# Single substitutions in a nanobody against a RelE/ParE family toxin

The starting design was a 118-residue nanobody (VHH) directed at a type II toxin-antitoxin system RelE/ParE family toxin from Roseateles. Every structure and outcome here came from computational prediction, and binding was never measured.

Target sequence, possibly one domain of the protein: MRFALSTQAFHDLAAILDRIRAENPLAAERYGRLFRRTFGTLAAMPGIGTRADGAGTLEFTFQRNYRIVYRPAGSTIWITRVVHVARMRSHALGSG

Starting nanobody: QVQLQESGGGLVQAGGSLRLSCAASGTISSLWLMGWYRQAPGKERELVAGITDDGIPVYADSVKSRFTISRDNAKNTVYLQMNSLKPEDTAVYYCAAFGESGSSLLYWGQGTQVTVSS

Computed backbone of the complex, before any changes:
């Protein structure tokens, strides 16, 4: 299979990489490369994700902090979102 | 290092057409995803169109059927053909590109002004 990005996923990825680059340029390089490789892996093995809401929608957690939402359609997987998951580890002072 | 240079902007009457180009130069790895953003005064920057190196395009709903994105992988160049232009298409248009390796994997052009008069 091949992969493609929806308009929202394109924007999600650009915003994520810009933000990481502003904080740590070397991290942005690593994450950009890993995102591209991960999209290729999902295209080769779409079933490694878990089912999400909606028919045919899957998700895959990348680097603990990012969720890739995708759906297979014909010979292409469509990356529909790339989102930063909320940190599960909040500050020790909170109720979270 | 990759630099993106947009061209083809300008002033055009409503209903007219423009063709934008964005050429990548420098030490280039694979540019696996390229696209066009725009930002109008007082508005947030929005994605207009994107295209993979396999040539799979995507479009914002506001420009579907009027705009066509294409790319020439041999020249590392992406194009935006803009037809049936409306005053609401007035914006600075920015090229964006994603590389696969190197010191930076997300590159931005400096922008080109498109002005559509009514």
């Amino acid at each position: 299979m091949r992969f493609a990005l929806s308009t929202q996923a394109f924007h999600d990825l650009a915003a994520i990489l810009d933000r990481i680059r502003a904080e740590n340029p070397l991290a942005a390089e690593r994450y950009g490369r890993l995102f591209r490789r991960t999209f290729g892996t999902l295209a080769a093995m779409p079933g490694i994700g878990t089912r999400a809401d909606g028919a045919g929608t899957l998700e895959f957690t990348f680097q603990r902090n990012y969720r890739i939402v995708y759906r297979p359609a014909g010979s292409t997987i469509w990356i529909t979102r790339v989102v930063h998951v909320a940190r599960m580890r909040s500050h020790a002072l909170g109720s979270g | 290092q990759v630099q993106l240079q947009e061209s083809g902007g300008g002033l055009v009457q409503a209903g007219g057409s423009l063709r934008l180009s964005c050429a990548a130069s420098g030490t280039i790895s694979s540019l696996w995803l390229m696209g066009w953003y725009r930002q109008a005064p007082g508005k947030e920057r929005e994605l207009v169109a994107g295209i993979t190196d396999d040539g799979i395009p995507v479009y914002a709903d506001s420009v579907k059927s009027r705009f066509t994105i294409s790319r020439d992988n041999a020249k590392n160049t992406v194009y935006l053909q803009m037809n049936s232009l409306k005053p609401e298409d007035t914006a600075v248009y920015y090229c964006a590109a994603f590389g696969e390796s190197g010191s930076s994997l997300l590159y931005w052009g400096q922008g080109t002004q498109v002005t559509v008069s009514s």

Residues are numbered sequentially along each chain, without an antibody numbering scheme.

The nanobody lay across the target's helices and neighboring strands. In CDR1, Trp32 and Leu33 met a largely hydrophobic surface, while framework residues Tyr37 and Leu47 rested on target Phe10. CDR2 covered the strand side, around target Arg2, Ala4 and Trp78. CDR3 ran along the helices, with Phe98 against target Phe10, Leu13, Ala14 and Leu17.

Each mutant carried one new substitution and was compared with the reference, the best design up to that point, initially the starting nanobody.

## Glu100Arg

Glu100 in CDR3 lay against target Arg36. With arginine in its place, predicted affinity decreased sharply, and the mutant could not be placed reliably on the target. Putting a positive charge where an acid had faced Arg36 probably exchanged attraction for repulsion.

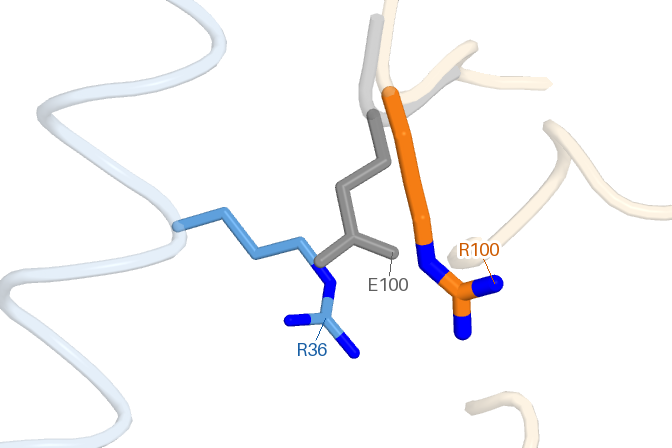
Glu100Arg beside target Arg36, with the old side chain in gray, the new one in orange and target residues in blue. The close-ups each come from a single predicted structure, whose polar contacts are dashed; the text follows the consensus of the predictions, so the two can differ.

## Thr52Ile

Thr52 in CDR2 rested on Ala4 in a target strand. Isoleucine here was predicted to impair binding severely, and no dependable complex emerged. Both residues are β-branched, but isoleucine is larger and lacks the hydroxyl; either difference may have spoiled the fit.

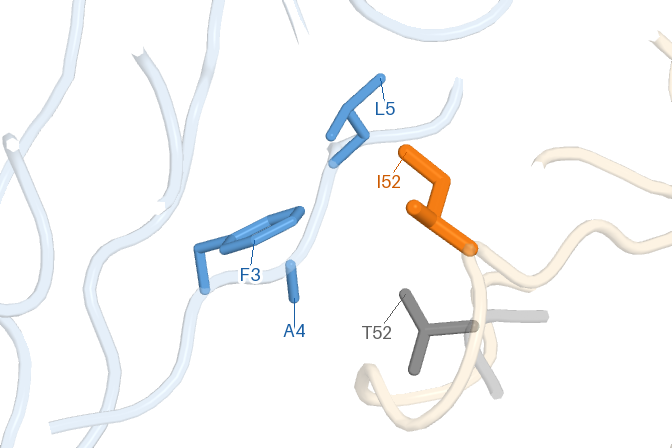
Thr52Ile with target Phe3, Ala4 and Leu5.

## Pro57Tyr

Pro57 in CDR2 only grazed target Trp78. The tyrosine mutant was expected to be a much weaker binder, and its position on the target was uncertain. So slight an original contact did not explain the loss.

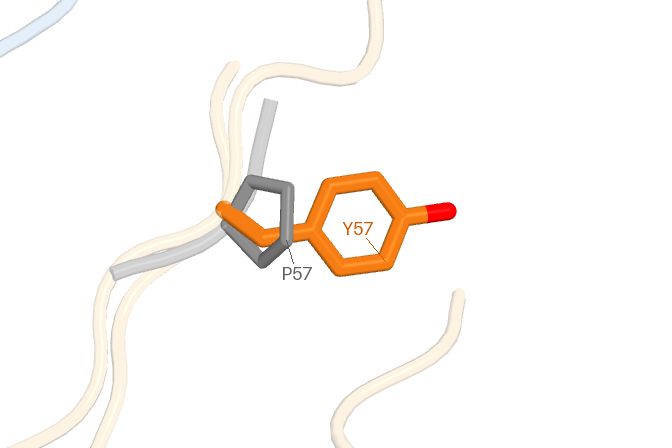
Pro57Tyr overlaid on the reference pose, with no target residue close enough to draw.

## Glu100Tyr

Tyrosine replaced the CDR3 glutamate that lay against target Arg36. The predicted effect was strongly negative, with no trustworthy binding mode. An aromatic ring can stack on arginine, but here it apparently could not stand in for the acid.

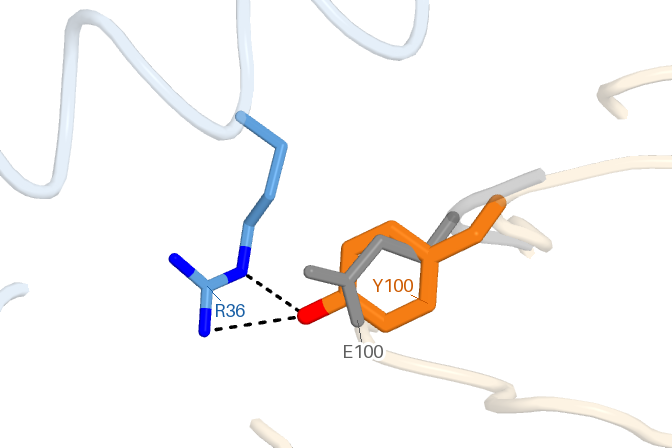
Glu100Tyr next to target Arg36.

## Glu100Pro

The same glutamate, beside target Arg36, was changed to proline. Predicted affinity fell steeply, and the docking was again unreliable. Proline may have distorted the loop, but all three replacements removed the negative charge, which suggested a shared cause.

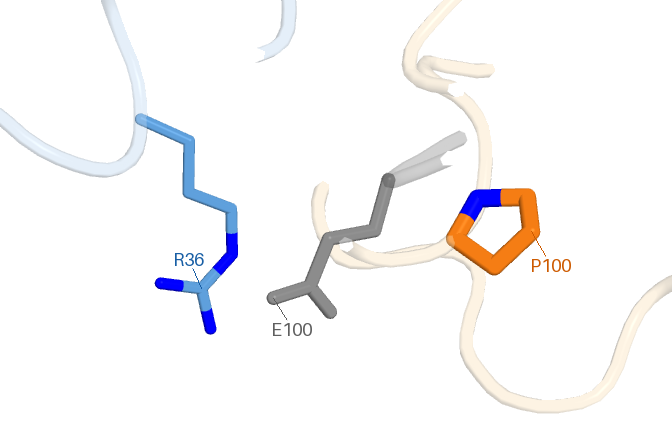
Glu100Pro and target Arg36.

## Trp32Met

Trp32 in CDR1 packed against target Phe3, Leu13, Arg36 and Phe39. Methionine was predicted to impair binding greatly, leaving no well-defined complex. Although hydrophobic, its thin, flexible chain probably could not fill the space occupied by the broad indole ring.

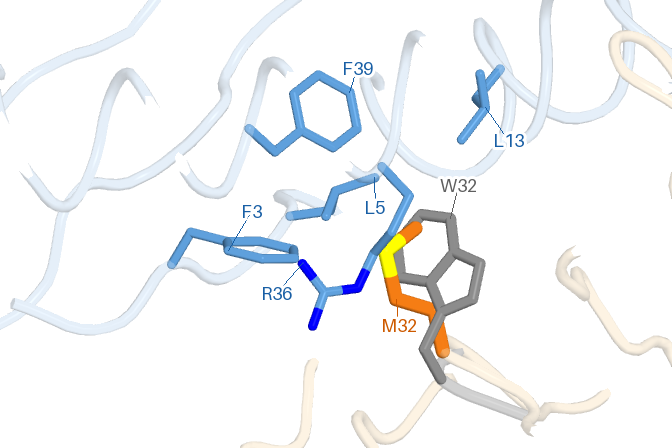
Trp32Met overlaid on the reference pose, among target Phe3, Leu5, Leu13, Arg36 and Phe39.

## Ser104Asp

Ser104 in CDR3 formed a hydrogen bond with target Arg21. The aspartate mutant was expected to be a weaker binder. Asp104 made no lasting target contact, although binder Glu100 gained a salt bridge with Arg36. Opposite charges pair well only with suitable geometry, which this position seemingly did not offer.

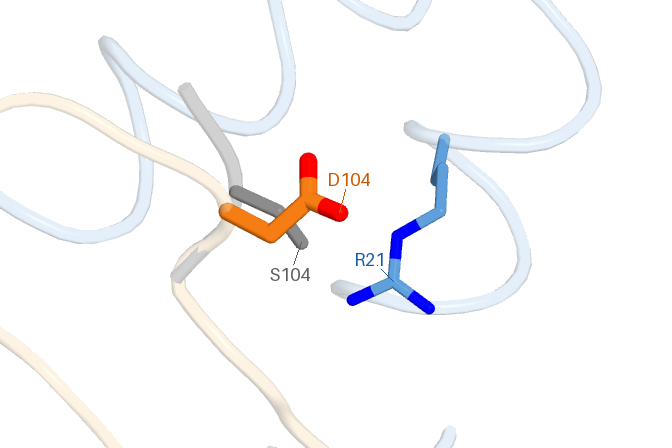
Ser104Asp near target Arg21.

## Ser29Asp

Ser29 in CDR1 had no persistent contact with the target. Aspartate there was predicted to improve binding, and this mutant became the reference. Asp29 made no persistent contact either, so contacts did not explain the gain. Long-range attraction to the arginine-rich target was one possibility.

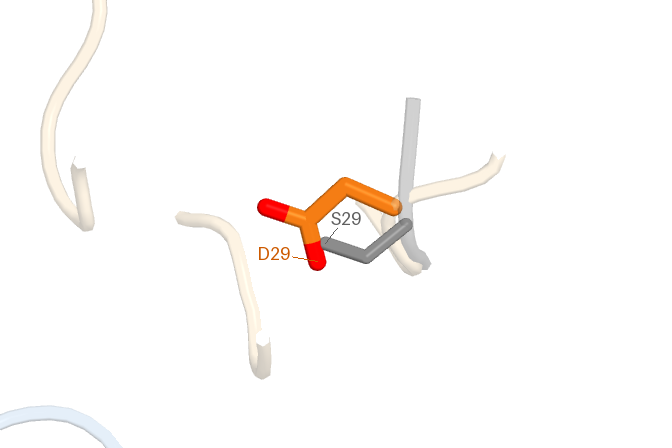
Ser29Asp, with no target residue near enough to be shown.

## Trp32Gln

Glutamine took the place of the tryptophan that sat among target Phe3, Leu13, Arg36 and Phe39. The predicted effect was heavily negative, and no credible pose was found. Together with the methionine result, this suggested that the site needed a large ring, which neither a polar nor a nonpolar chain could mimic.

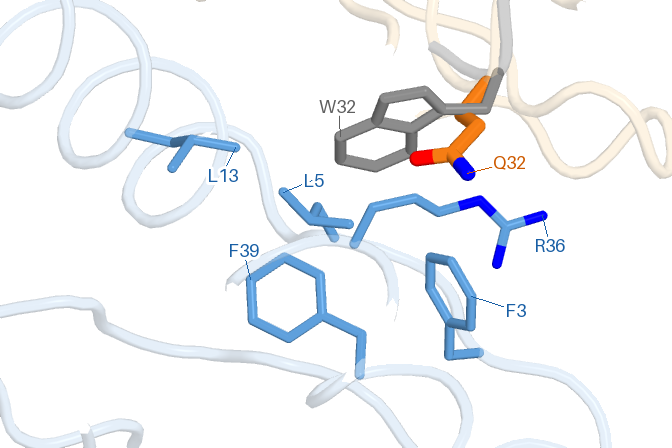
Trp32Gln superimposed on the reference pose, with target Phe3, Leu5, Leu13, Arg36 and Phe39.

## Leu33Phe

In the reference, Leu33 of CDR1 leaned on target Phe10. With phenylalanine, predicted affinity decreased drastically and the complex became uncertain. Other binder side chains already surrounded Phe10, so there may have been no room for a rigid ring.

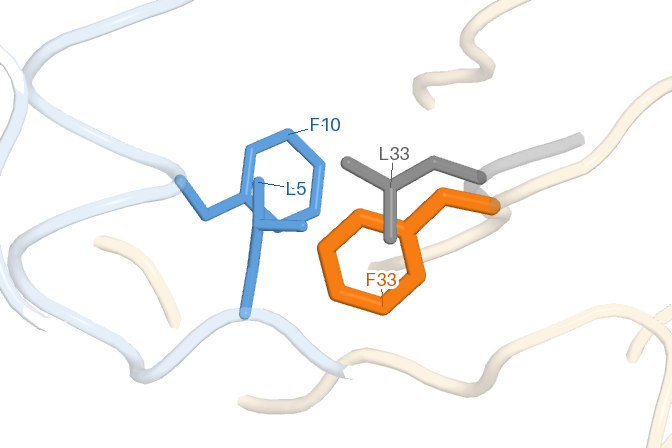
Leu33Phe facing target Leu5 and Phe10.

## Leu105Ala

Leu105 in CDR3 lay on target Glu29 and Gly32. The alanine mutant was expected to be a stronger binder and became the reference, retaining Asp29. Ala105 touched target Leu17 instead, and binder Trp108 gained a hydrogen bond to target Asp18. Removing bulk may have let the loop settle closer to that helix.

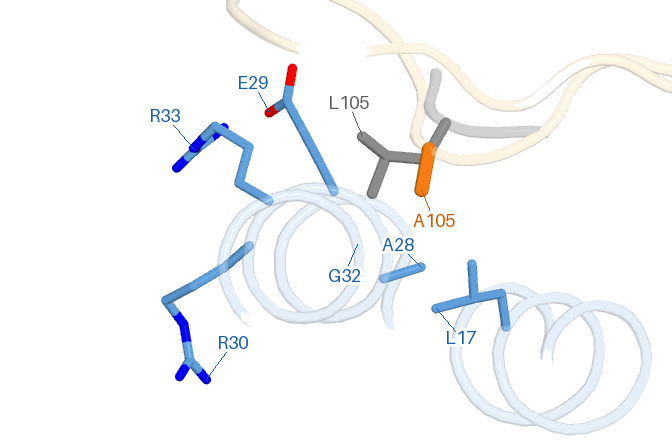
Leu105Ala with target Leu17, Ala28, Glu29, Arg30, Gly32 and Arg33.

## Tyr59Phe

Tyr59 in CDR2 brushed target Thr7. Changing it to phenylalanine left predicted affinity essentially unchanged, so the reference stood. The ring kept its marginal contact, while the salt bridge from binder Glu100 to Arg36 disappeared. The hydroxyl appeared to contribute little.

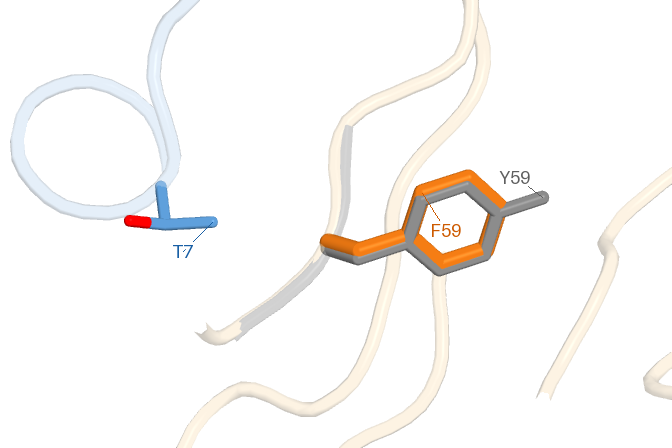
Tyr59Phe beside target Thr7.

## Val58Phe

Val58 in CDR2 sat against target Ser6 and Thr7, where a loop enters a helix. Phenylalanine had a strongly negative predicted effect. Its ring kept those neighbors and also reached Leu5, Phe10 and Trp78, but binder Trp108 lost its hydrogen bond to Asp18. The extra bulk may have shifted the nanobody: touching more of a target does not guarantee a better fit.

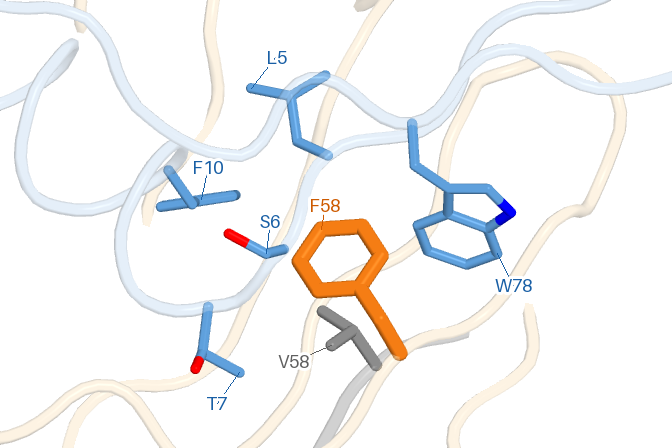
Val58Phe among target Leu5, Ser6, Thr7, Phe10 and Trp78.

## Val58Arg

The valine against target Ser6 and Thr7 was next changed to arginine. This mutant was expected to be a far weaker binder. Arg58 touched Ser6 and Trp78 but not Thr7. Binder Asp54 gained a salt bridge with Arg2, while Ala105 left Leu17. Size was again a likely problem, and a positive charge is poorly suited to the start of a helix.

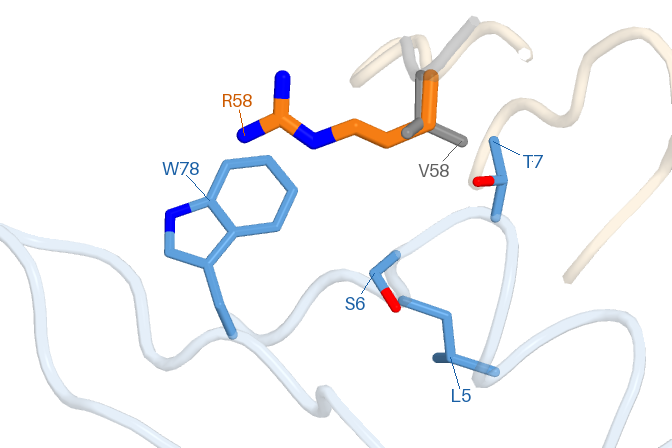
Val58Arg with target Leu5, Ser6, Thr7 and Trp78.

## Val58Asp

Aspartate was also tried in place of Val58, next to target Ser6 and Thr7. Predicted affinity increased, and the mutant became the reference, keeping Asp29 and Ala105. Asp58 touched Ser6, Thr7 and Trp78 and formed a hydrogen bond with the Thr7 backbone.

Backbone NH groups at the start of a helix lack partners within it, so a short acid probably served as a cap. The gain came despite the loss of two CDR3 interactions, the Glu100 salt bridge to Arg36 and the Ser104 hydrogen bond to Arg21.

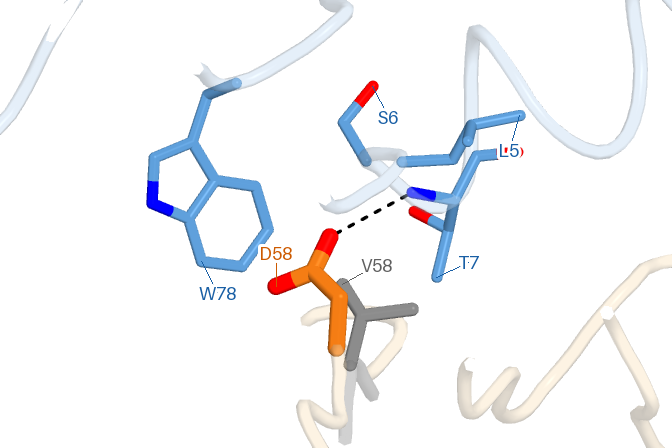
Val58Asp alongside target Leu5, Ser6, Thr7 and Trp78.

## Asp54Tyr

Asp54 in CDR2 lay against target Arg2. Tyrosine had a neutral predicted effect and was not carried forward. It also lay against Arg2, and binder Thr52 regained its contact with Ala4. This position apparently did not depend on a negative charge.

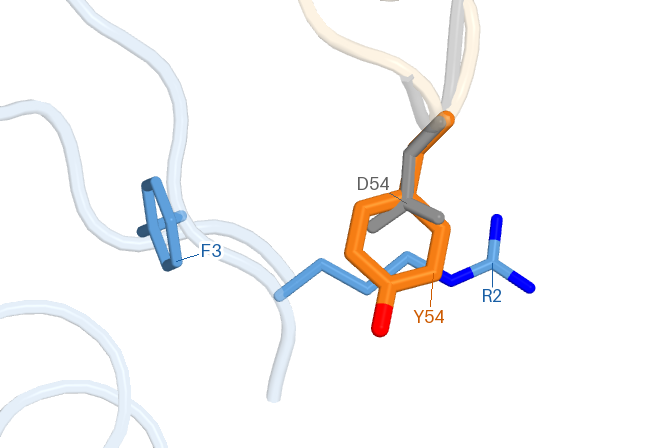
Asp54Tyr near target Arg2 and Phe3.

## Pro57Phe

Pro57, in glancing contact with target Trp78, was replaced by phenylalanine. The mutant was expected to bind about as well as the reference, which was kept. Phe57 likewise only skimmed Trp78, and binder Thr52 again met Ala4. Proline was thus apparently dispensable here. The contrast with tyrosine could have reflected its hydroxyl or the substitutions adopted since, including neighboring Asp58.

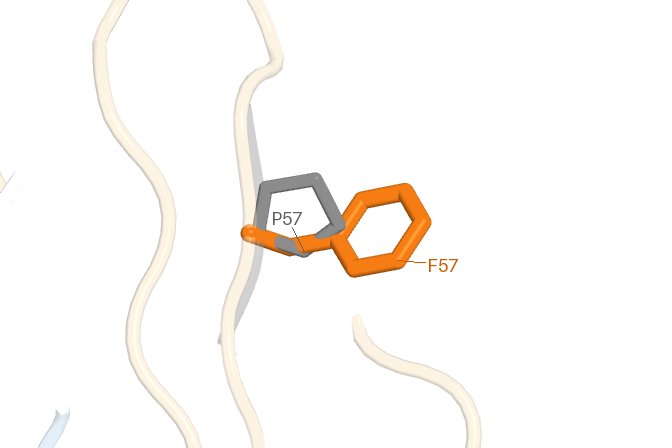
Pro57Phe, with no target residue within drawing range.

## Leu106Ile

Leu106 in CDR3 rested on target Ala14. Isoleucine made no appreciable difference to predicted binding and was not adopted. It stayed on Ala14 and its backbone formed a hydrogen bond with Arg21, while binder Leu33 lost contact with Leu5. These small changes may have offset each other.

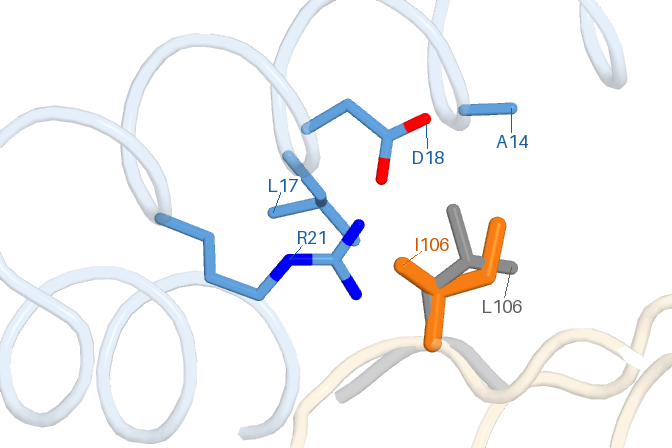
Leu106Ile with target Ala14, Leu17, Asp18 and Arg21.

## The resulting design

The best design combined Ser29Asp, Leu105Ala and Val58Asp. It was expected to be a much stronger binder than the starting nanobody, and its interface was modelled with confidence.

Final nanobody: QVQLQESGGGLVQAGGSLRLSCAASGTIDSLWLMGWYRQAPGKERELVAGITDDGIPDYADSVKSRFTISRDNAKNTVYLQMNSLKPEDTAVYYCAAFGESGSSALYWGQGTQVTVSS

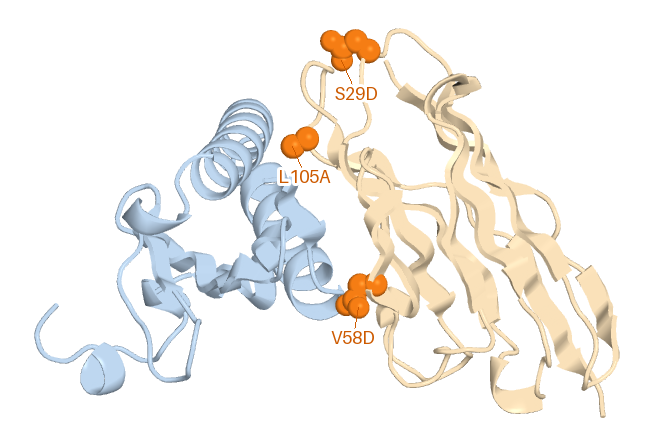
The whole final complex, with the target in pale blue, the binder in pale orange and side chains that differ from the start as orange spheres.

## What this target wants from a binder

The predictions favored a closely fitted hydrophobic core. Binder Trp32 covered target Phe3, Leu13, Arg36 and Phe39, and smaller replacements fared badly. Target Phe10 was surrounded by binder Leu33, Tyr37, Leu47 and Phe98, with Tyr37 also hydrogen-bonding to target His11. Ile56 lay on the strands and Leu106 on Ala14. Of these binder positions, only 32, 33 and 106 were varied.

Around that core, the predictions favored a short acid at binder position 58 to meet the Thr7 backbone, alanine over leucine at 105, and aspartate at 29 for reasons that remained unclear. They also favored keeping Ser104 over aspartate and retaining Glu100, although neither held a steady contact in the final complex. Positions 54, 59 and 106 tolerated the substitutions tried without a predicted gain.

The changes to avoid, according to the predictions, were larger side chains at binder positions 33, 52 and 58, tyrosine at 57 (at least in the starting design), and any loss of the ring at 32 or the acid at 100.